Designing a minibinder against an mRNA interferase

The target is an mRNA interferase from Streptosporangiaceae, possibly a single domain of it. The site spans strands, helices and loops, and mixes hydrophobic side chains with polar groups and several arginines.

Target sequence: MRVLQGEIWLTEFGQDVGNERSGRRPVLIISNDNFNDTIPGLTIVAPMTSRSRGWMSHVKVEPAATGLDRVSWIMTEQVRAVSRRRFMTQIGTASKETVAEVTDLMRKLL

Starting minibinder, 74 residues: NLEKIKKFVDENEGNKDPDEVEAALEELFEGLDEEVQERLKKEYEWFKKIMKEEGKSDSEAVVDFVAYLKNLVQ

Predicted complex (target, then binder):
């Protein structure tokens, strides 16, 4: 199964996801296509939430921009690796501009 | 922090000796601000878990974590 940077997938995180609740959550694939193809089975993602928290680390996206059915926030402070086997179904995409905004913000927070 | 991570990547990209990479990674963590150190250590522990699901040892994972960090900072 091939996945591309900018795709938004419903993803299974399971019960053991550190200190936070686990479960199924949308994620934005931020790793570039070379990385996604080079280390088999692995991607880098930014999880998304439908809750508005007003955090500086969150990037707001509109339904028209992603194909999702509601406003969502990309949580750049929670970037992590995810195995492609955890991806369930593609539910949207983000523009190159949105991916750049997310990665720029993620780097500023390092 | 970002510059220190970039330096670590530059110095360890292509290094396949897991003991050398792990020692360098621990030195990187010690040099980072506490909040970033805690975040990246958590990401590393998660990364090792994910790599284990892919059938890779911790030694293999630490070498691949250099590529993970490269993708974050580039």
């Amino acid at each position: 199964m091939r996945v591309l940077q900018g795709e938004i997938w419903l993803t299974e995180f399971g019960q053991d996801v550190g200190n936070e609740r686990s479960g199924r959550r949308p994620v934005l694939i931020i790793s570039n296509d070379n990385f996604n193809d080079t280390i088999p089975g692995l991607t880098i993602v930014a999880p998304m939430t439908s809750r508005s928290r007003g955090w500086m680390s969150h990037v707001k996206v509109e339904p028209a921009a992603t194909g999702l059915d509601r406003v969502s926030w990309i949580m750049t402070e929670q970037v992590r690796a995810v195995s492609r086997r955890r991806f369930m179904t593609q539910i949207g995409t983000a523009s190159k501009e949105t991916v750049a905004e997310v990665t720029d913000l993620m780097r500023k927070l390092l | 922090n970002l510059e220190k991570i970039k330096k670590f990547v530059d110095e360890n990209e292509g290094n396949k000796d897991p003991d050398e990479v792990e020692a360098a990674l621990e030195e990187l963590f010690e040099g980072l601000d506490e909040e970033v150190q805690e975040r990246l250590k958590k990401e590393y522990e998660w990364f090792k878990k994910i790599m284990k699901e892919e059938g890779k040892s911790d030694s293999e994972a630490v070498v691949d974590f250099v590529a993970y960090l490269k993708n974050l900072v580039q």

Every structure and every shift in binding described here comes from computation, not from measurement. Target residues are always marked as such, and all others belong to the binder.

At the start, binder helix 3 lies against target L42 and R80 to R86, while helix 4 meets a surface including target F35, I44 and M106. Each candidate is built on the current lead, the best design so far, and compared with it.

What happens when helix 3 takes R39→E, W46→G and I50→T together?

Result: Predicted binding is reduced. R39 and W46 hydrogen-bond to the backbone of target L109 and A81 respectively, and W46 rests against target R80. Neither replacement holds a steady contact, whereas T50 keeps the isoleucine's partners. The lost contacts are a likely cause, and glycine may also loosen the helix.

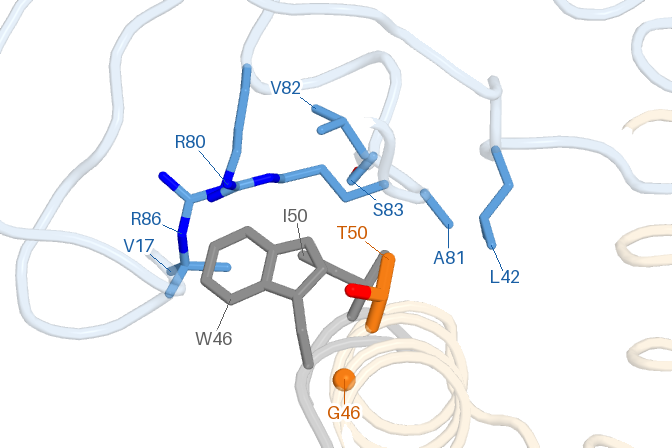
I50→T and W46→G near target L42 and R80 to S83, with old side chains gray, new ones orange and target residues blue. Dashes in these pictures mark polar contacts in a single prediction; the text goes by what most predictions agree on, which may be fewer bonds.

Is there room for F47→Y in helix 3 and L72→F in helix 4?

Result: The candidate comes out behind in the prediction. Y47 still meets target L42 and A81. F72 stays on target M106, but trades target I44 for V79 and loses a backbone hydrogen bond to target R107. The ring may fit less well than leucine, though the new hydroxyl at 47 could also carry a cost.

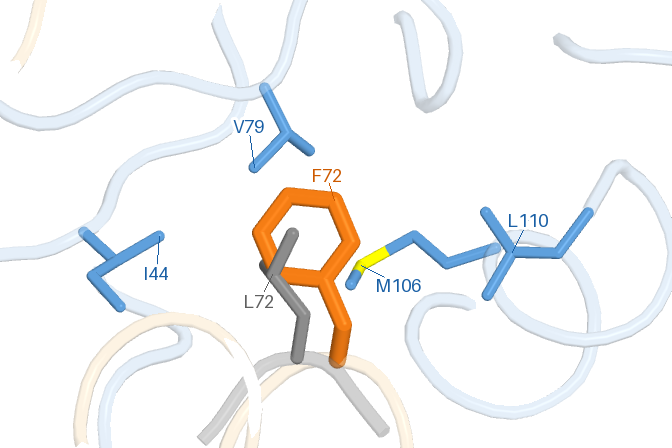
L72→F among target I44, V79, M106 and L110.

What does a larger hydrophobic side chain do in helix 4, with A67→L alone?

Result: Predicted binding is essentially unchanged, and the edit is not kept. Alanine only grazes target F35 and I39, while leucine settles against target I39. An added contact need not bring a predicted gain.

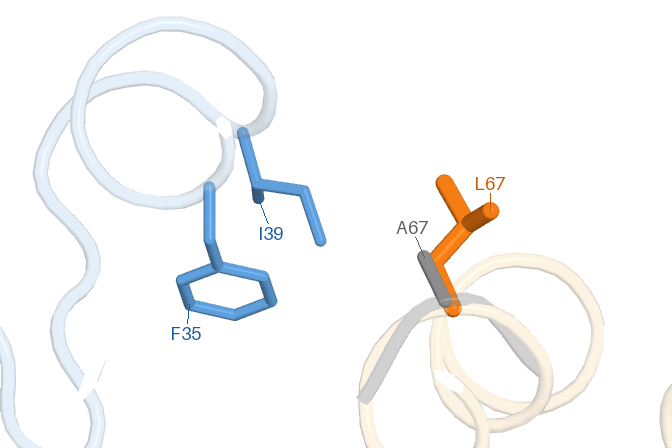
A67→L beside target F35 and I39.

How much do three conservative edits matter: N1→D at the chain's start, with E43→D and E53→Q in helix 3?

Result: The predicted effect is negative. Neutral Q53 cannot keep the glutamate's salt bridge to target R86, and position 1 slips away from target L110. Position 43 hardly reaches target V79 either way. The missing charge pair is a plausible cause, though it is not tested alone.

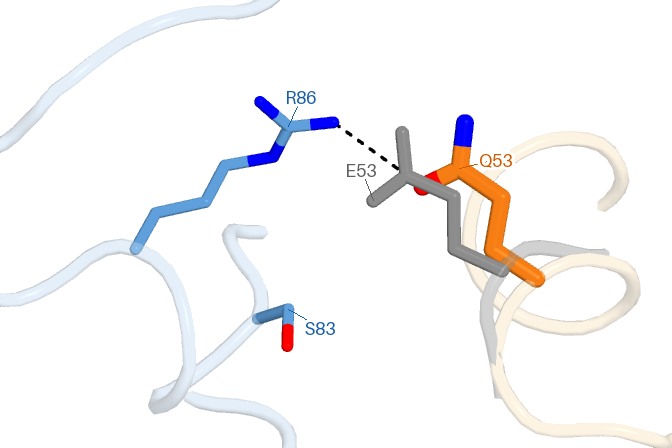
E53→Q near target S83 and R86.

Suppose two polar residues turn hydrophobic, through R39→M in helix 3 and Q74→L at the chain's end. What follows?

Result: The pair is predicted to impair binding. M39 leans on target L110, but cannot donate the arginine's hydrogen bond to target L109. L74 loses the backbone hydrogen bond to target R107. The new packing apparently does not repay those losses.

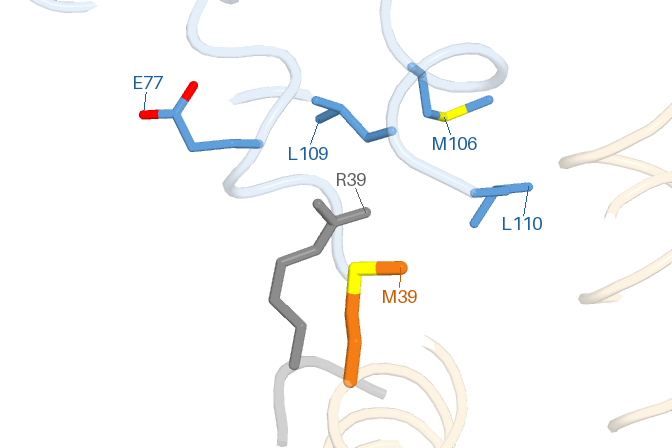
R39→M near target M106, L109 and L110.

What about an aromatic ring in helix 3, with I50→Y?

Result: This edit is predicted to be deleterious. Isoleucine sits against target L42, V82 and S83. Tyrosine gives up target V82 and hydrogen-bonds to the backbone of target P40 and G41. Meanwhile W46 loses its hydrogen bond to target A81, and F47 its packing there, suggesting that the bulky ring displaces its neighbours.

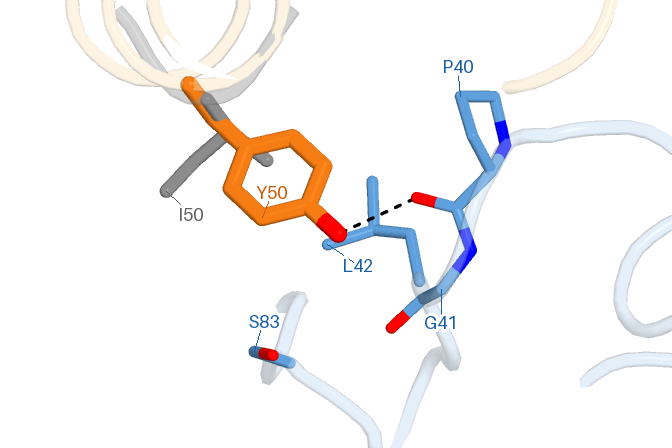
I50→Y by target P40, G41, L42 and S83, with the old binder laid onto the new pose.

Does one extra methylene in helix 4, N71→Q, make a difference?

Result: Predicted binding is improved, and this candidate becomes the current lead. Glutamine preserves the packing against target S31, F35 and I44 and adds hydrogen bonding to target N32, including its backbone. The longer side chain probably brings the same amide within reach of a new partner.

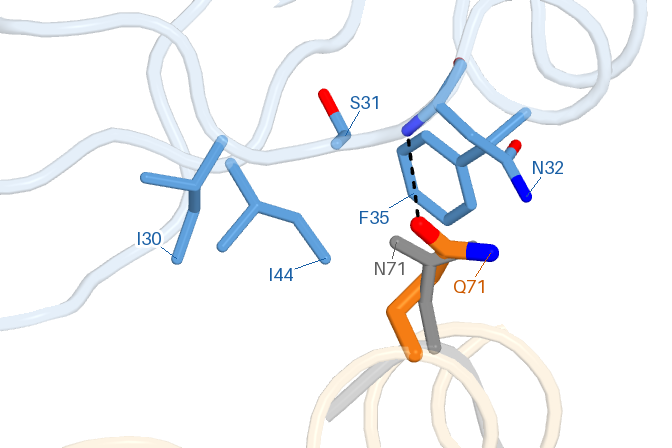
N71→Q among target S31, N32, F35 and I44.

How does the current lead respond to F47→L in helix 3 and Y68→N in helix 4?

Result: Predicted binding is greatly reduced. In the lead, F47 covers target L42 and A81, and Y68 lies on target I44 and A81. The candidate cannot be placed reliably, so its contacts are unknown. Removing both rings plausibly hollows out the interface.

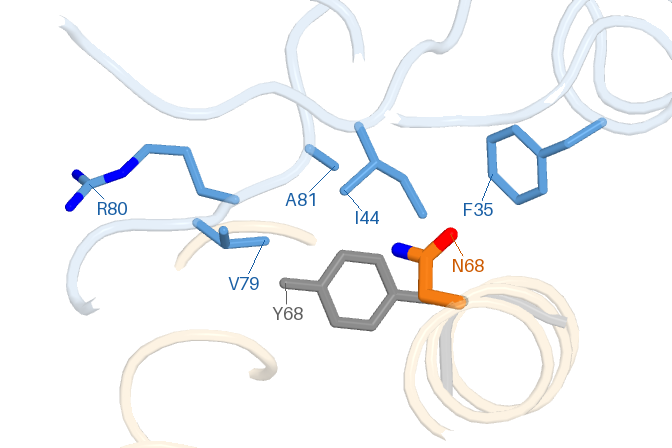
Y68→N near target I44, R80 and A81, with the candidate laid onto the earlier design's pose.

What comes of K41→E and I50→T in helix 3, plus K56→Y in the following loop?

Result: The combination is predicted to be about neutral and is set aside. Position 41 has no steady contact before or after, and T50 retains the isoleucine's partners. Y56 rests on target P40, which lysine only brushes, while L72 loses its backbone hydrogen bond to target R107. Small gains and losses may cancel.

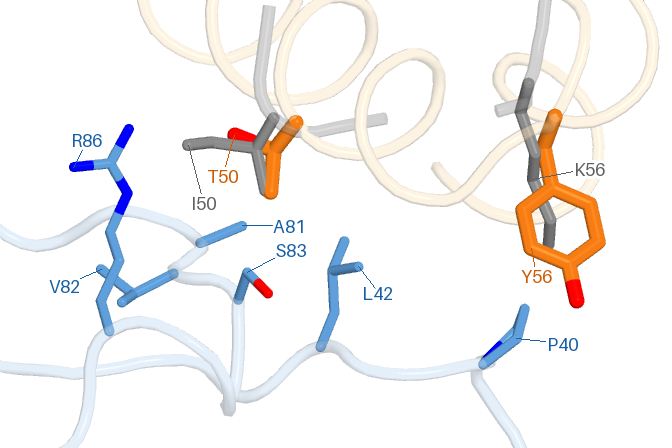
I50→T and K56→Y near target P40, L42, V82 and S83.

And if I50→T is paired with E43→H, also in helix 3?

Result: The candidate comes out ahead in the prediction, and both edits join Q71 in the current lead. H43 packs against target V79, which glutamate scarcely reaches. T50 keeps target L42 and V82, and exchanges target S83 for A81. A histidine ring may suit the valine better than a carboxylate does, while threonine preserves isoleucine's branched shape. Neither edit is tested alone, so the credit cannot be divided.

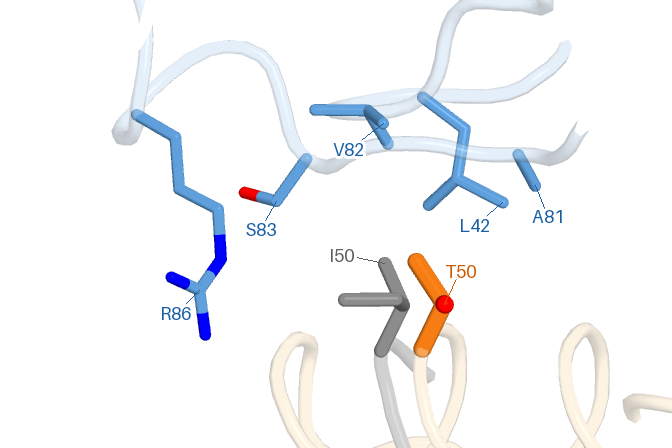
I50→T beside target L42, A81, V82 and S83.

Where do I5→V in helix 1 and L72→N in helix 4 take the design?

Result: The predicted effect is strongly negative. Position 5 has no steady target contact in either form. L72 nestles among target I44, M106 and L110, whereas asparagine only skims that area, and the binder shifts its pose. A polar amide probably cannot stand in for leucine on this hydrophobic patch.

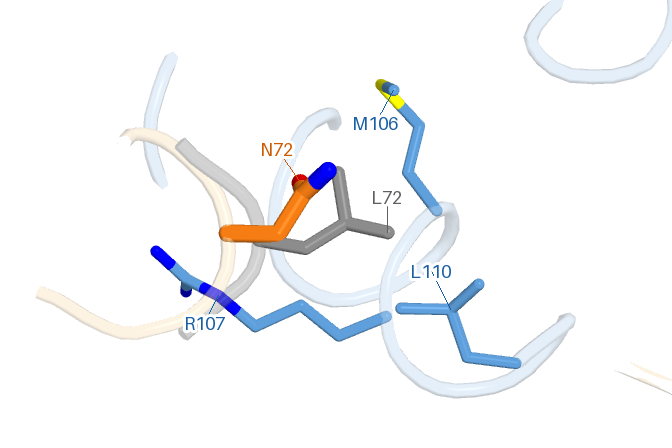
L72→N near target M106, R107 and L110, with the old binder laid onto the new pose.

How does A67→L behave on this lead, alongside Q37→R in helix 3?

Result: Predicted binding stays about the same, and neither edit is carried forward. Position 37 holds no steady contact either way. L67 adds target I39 to the alanine's contact with target F35, while L72 leaves target I44. Again, extra bulk at 67 seems to make little net difference.

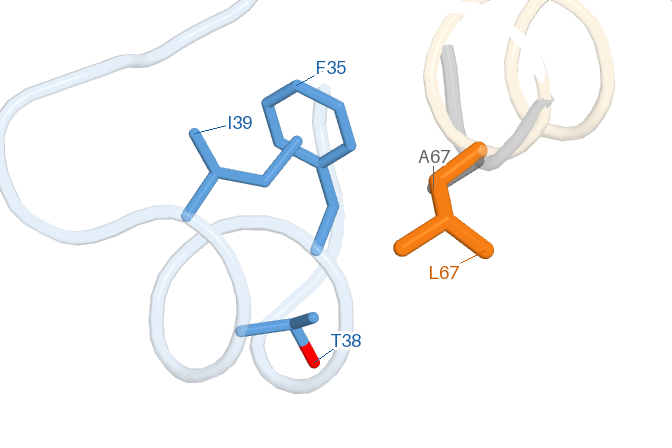
A67→L beside target F35, T38 and I39.

What if an arginine and a glutamine trade places, through R39→Q and Q71→R?

Result: The swap is predicted to impair binding. Q39 lacks the hydrogen bond to the backbone of target L109. R71 retains only target I44, losing the packing on target S31 and F35 and the hydrogen bonding to target N32. Both positions seem to depend on a particular reach and geometry, though their shares are not separated.

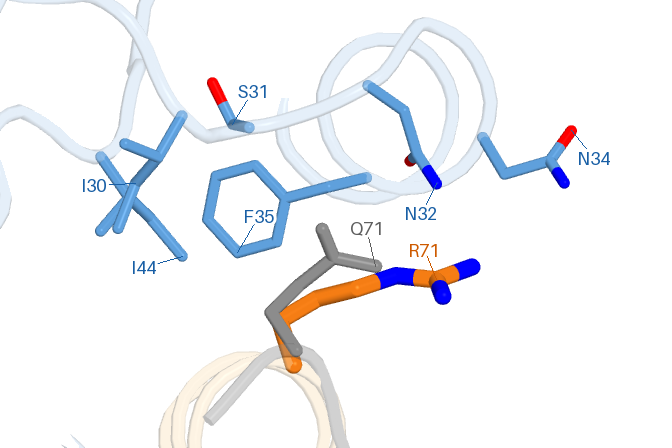
Q71→R among target S31, N32, F35 and I44.

What does Y68→Q do on its own in helix 4?

Result: The candidate falls far behind in the prediction. Tyrosine lies across target I44 and A81, and with glutamine no dependable pose emerges. This single edit isolates the importance of Y68, whose broad ring probably supplies packing that a flexible amide cannot.

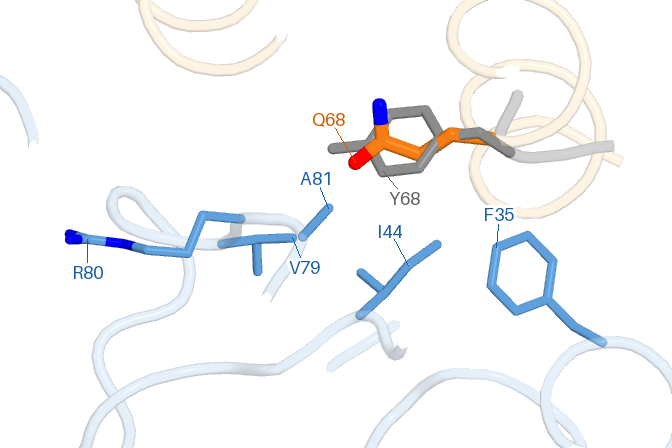
Y68→Q with target F35, I44, R80 and A81.

Does the answer change when Y68→Q comes with R39→G and Q74→L?

Result: Predicted binding is again sharply reduced. Q68 touches target I44 but loses target A81, G39 forfeits the hydrogen bond to target L109, and position 74 remains marginal. Losing the tyrosine could be enough to explain the outcome.

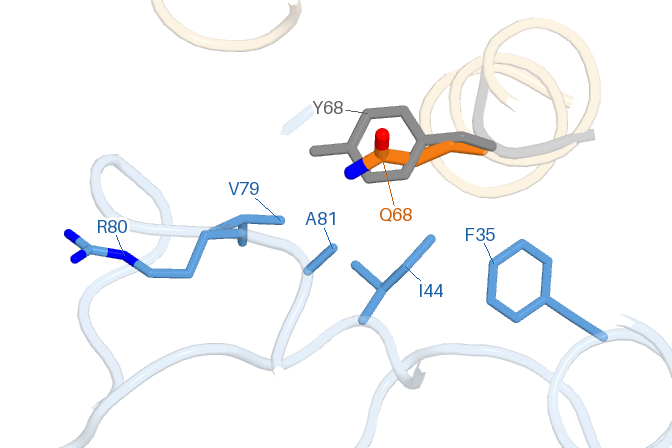
Y68→Q near target I44, V79, R80 and A81.

How do W46→F and E54→K in helix 3 fare with L72→I in helix 4?

Result: Together they are predicted to be deleterious. Phenylalanine lacks tryptophan's ring NH, and the hydrogen bond to target A81 disappears. K54 bonds to the backbone of target P40, but surrenders the glutamate's hydrogen bond to target S83 and salt bridge to target R85. I72 loses target I44. Any of these could contribute, as could adding positive charge near the target's arginines.

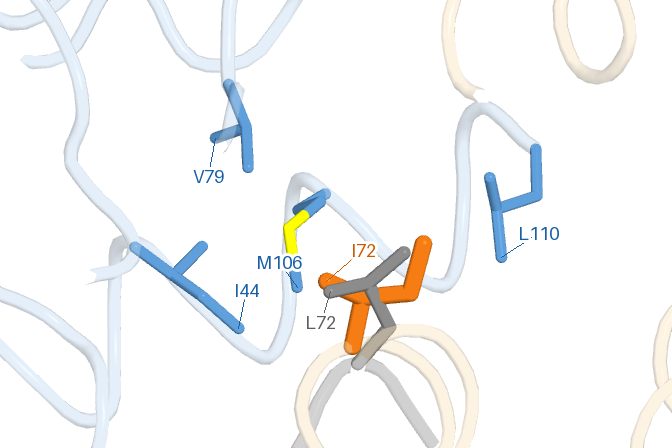
L72→I among target I44, V79, M106 and L110.

What does the last residue contribute when it changes alone, as Q74→H?

Result: The edit is predicted to be roughly neutral and is not kept. In the current lead, Q74 only brushes target N32 and R107, while H74 makes a backbone hydrogen bond to target R107. Such a bond may be worth little at a flexible chain end.

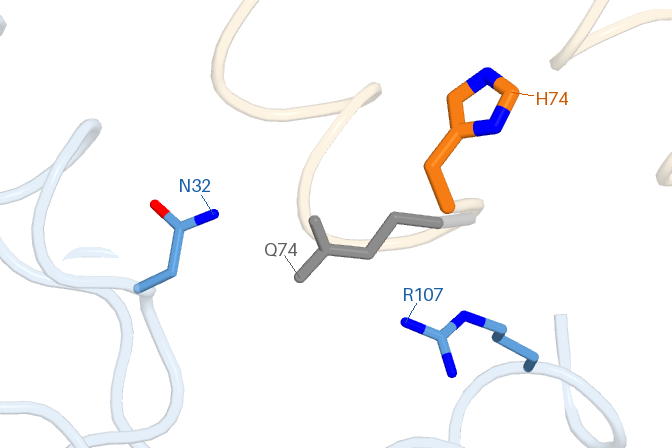
Q74→H beside target N32 and R107.

What happens with aliphatic side chains across helix 3, the loop and helix 4: E54→L, K56→L and Y68→V?

Result: The predicted effect is large and negative. L54 touches target R85, but without the salt bridge or the hydrogen bond to target S83. L56 loses a faint contact with target P40. V68 meets target F35 and I44 but not target A81. The outcome fits the other replacements of Y68, and removing the acid may add to it.

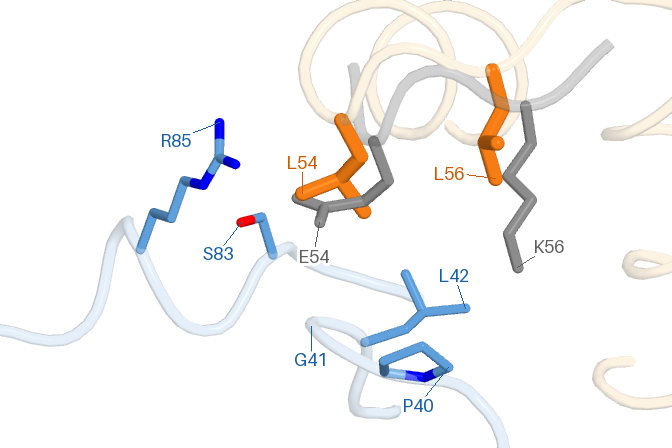
E54→L and K56→L near target P40, L42, S83 and R85.

What about F29→L in helix 2, D64→W in helix 4 and Q74→H at the chain's end?

Result: The combination is predicted to improve binding and becomes the current lead. Aspartate at 64 touches only target I39, whereas tryptophan spreads over target T38, I39 and P40, and F47 now reaches target I39 too. H74 makes its backbone hydrogen bond to target R107, and position 29 has no steady contact either way. Since Q74→H alone is about neutral, the broad W64 ring is the likeliest cause, although an effect of L29 on the fold cannot be excluded.

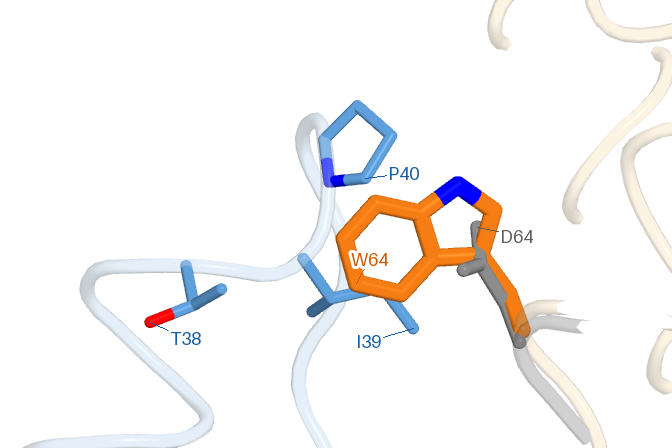
D64→W against target T38, I39 and P40.

This last candidate is the best overall. It carries F29→L, E43→H, I50→T, D64→W, N71→Q and Q74→H, and comes out far ahead of the starting design in the prediction, with a confidently modelled interface.

Final sequence: NLEKIKKFVDENEGNKDPDEVEAALEELLEGLDEEVQERLKKHYEWFKKTMKEEGKSDSEAVVWFVAYLKQLVH

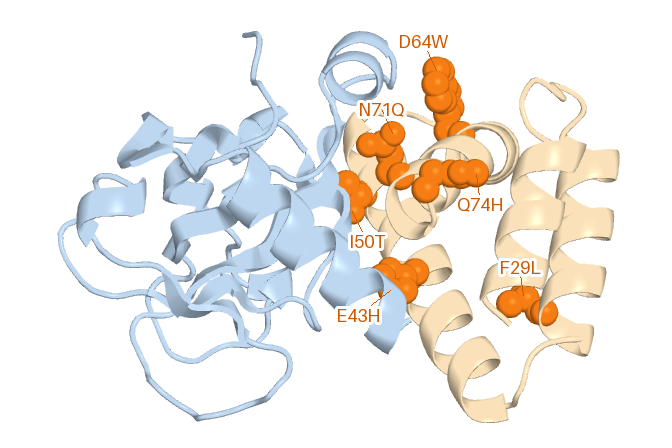
The whole final complex, with the target pale blue, the binder pale orange and side chains that differ from the start as orange spheres.

What, then, does this target want from a binder? In helix 4, the predictions favor tyrosine at 68 over target I44 and A81, leucine at 72 among target I44, M106 and L110, and glutamine at 71 to reach target N32. They probably also favor a broad ring at 64, over target T38 to P40.

In helix 3, the favored designs keep R39 and W46 as hydrogen-bond donors to the target's backbone, F47 on target L42 and A81, and the acids E53 and E54 opposite target R86 and R85. Position 50 accepts a compact branched side chain, either isoleucine or threonine, and threonine there is favored in combination with H43.

The predictions argue most strongly against replacing the ring at 68, and also against tyrosine at 50. With less certainty, because the edits come in groups, they discourage a polar residue at 72 and the removal of the helix 3 donors or acids. Leucine at 67 or histidine at 74 adds a contact but, on its own, leaves predicted binding about where it is.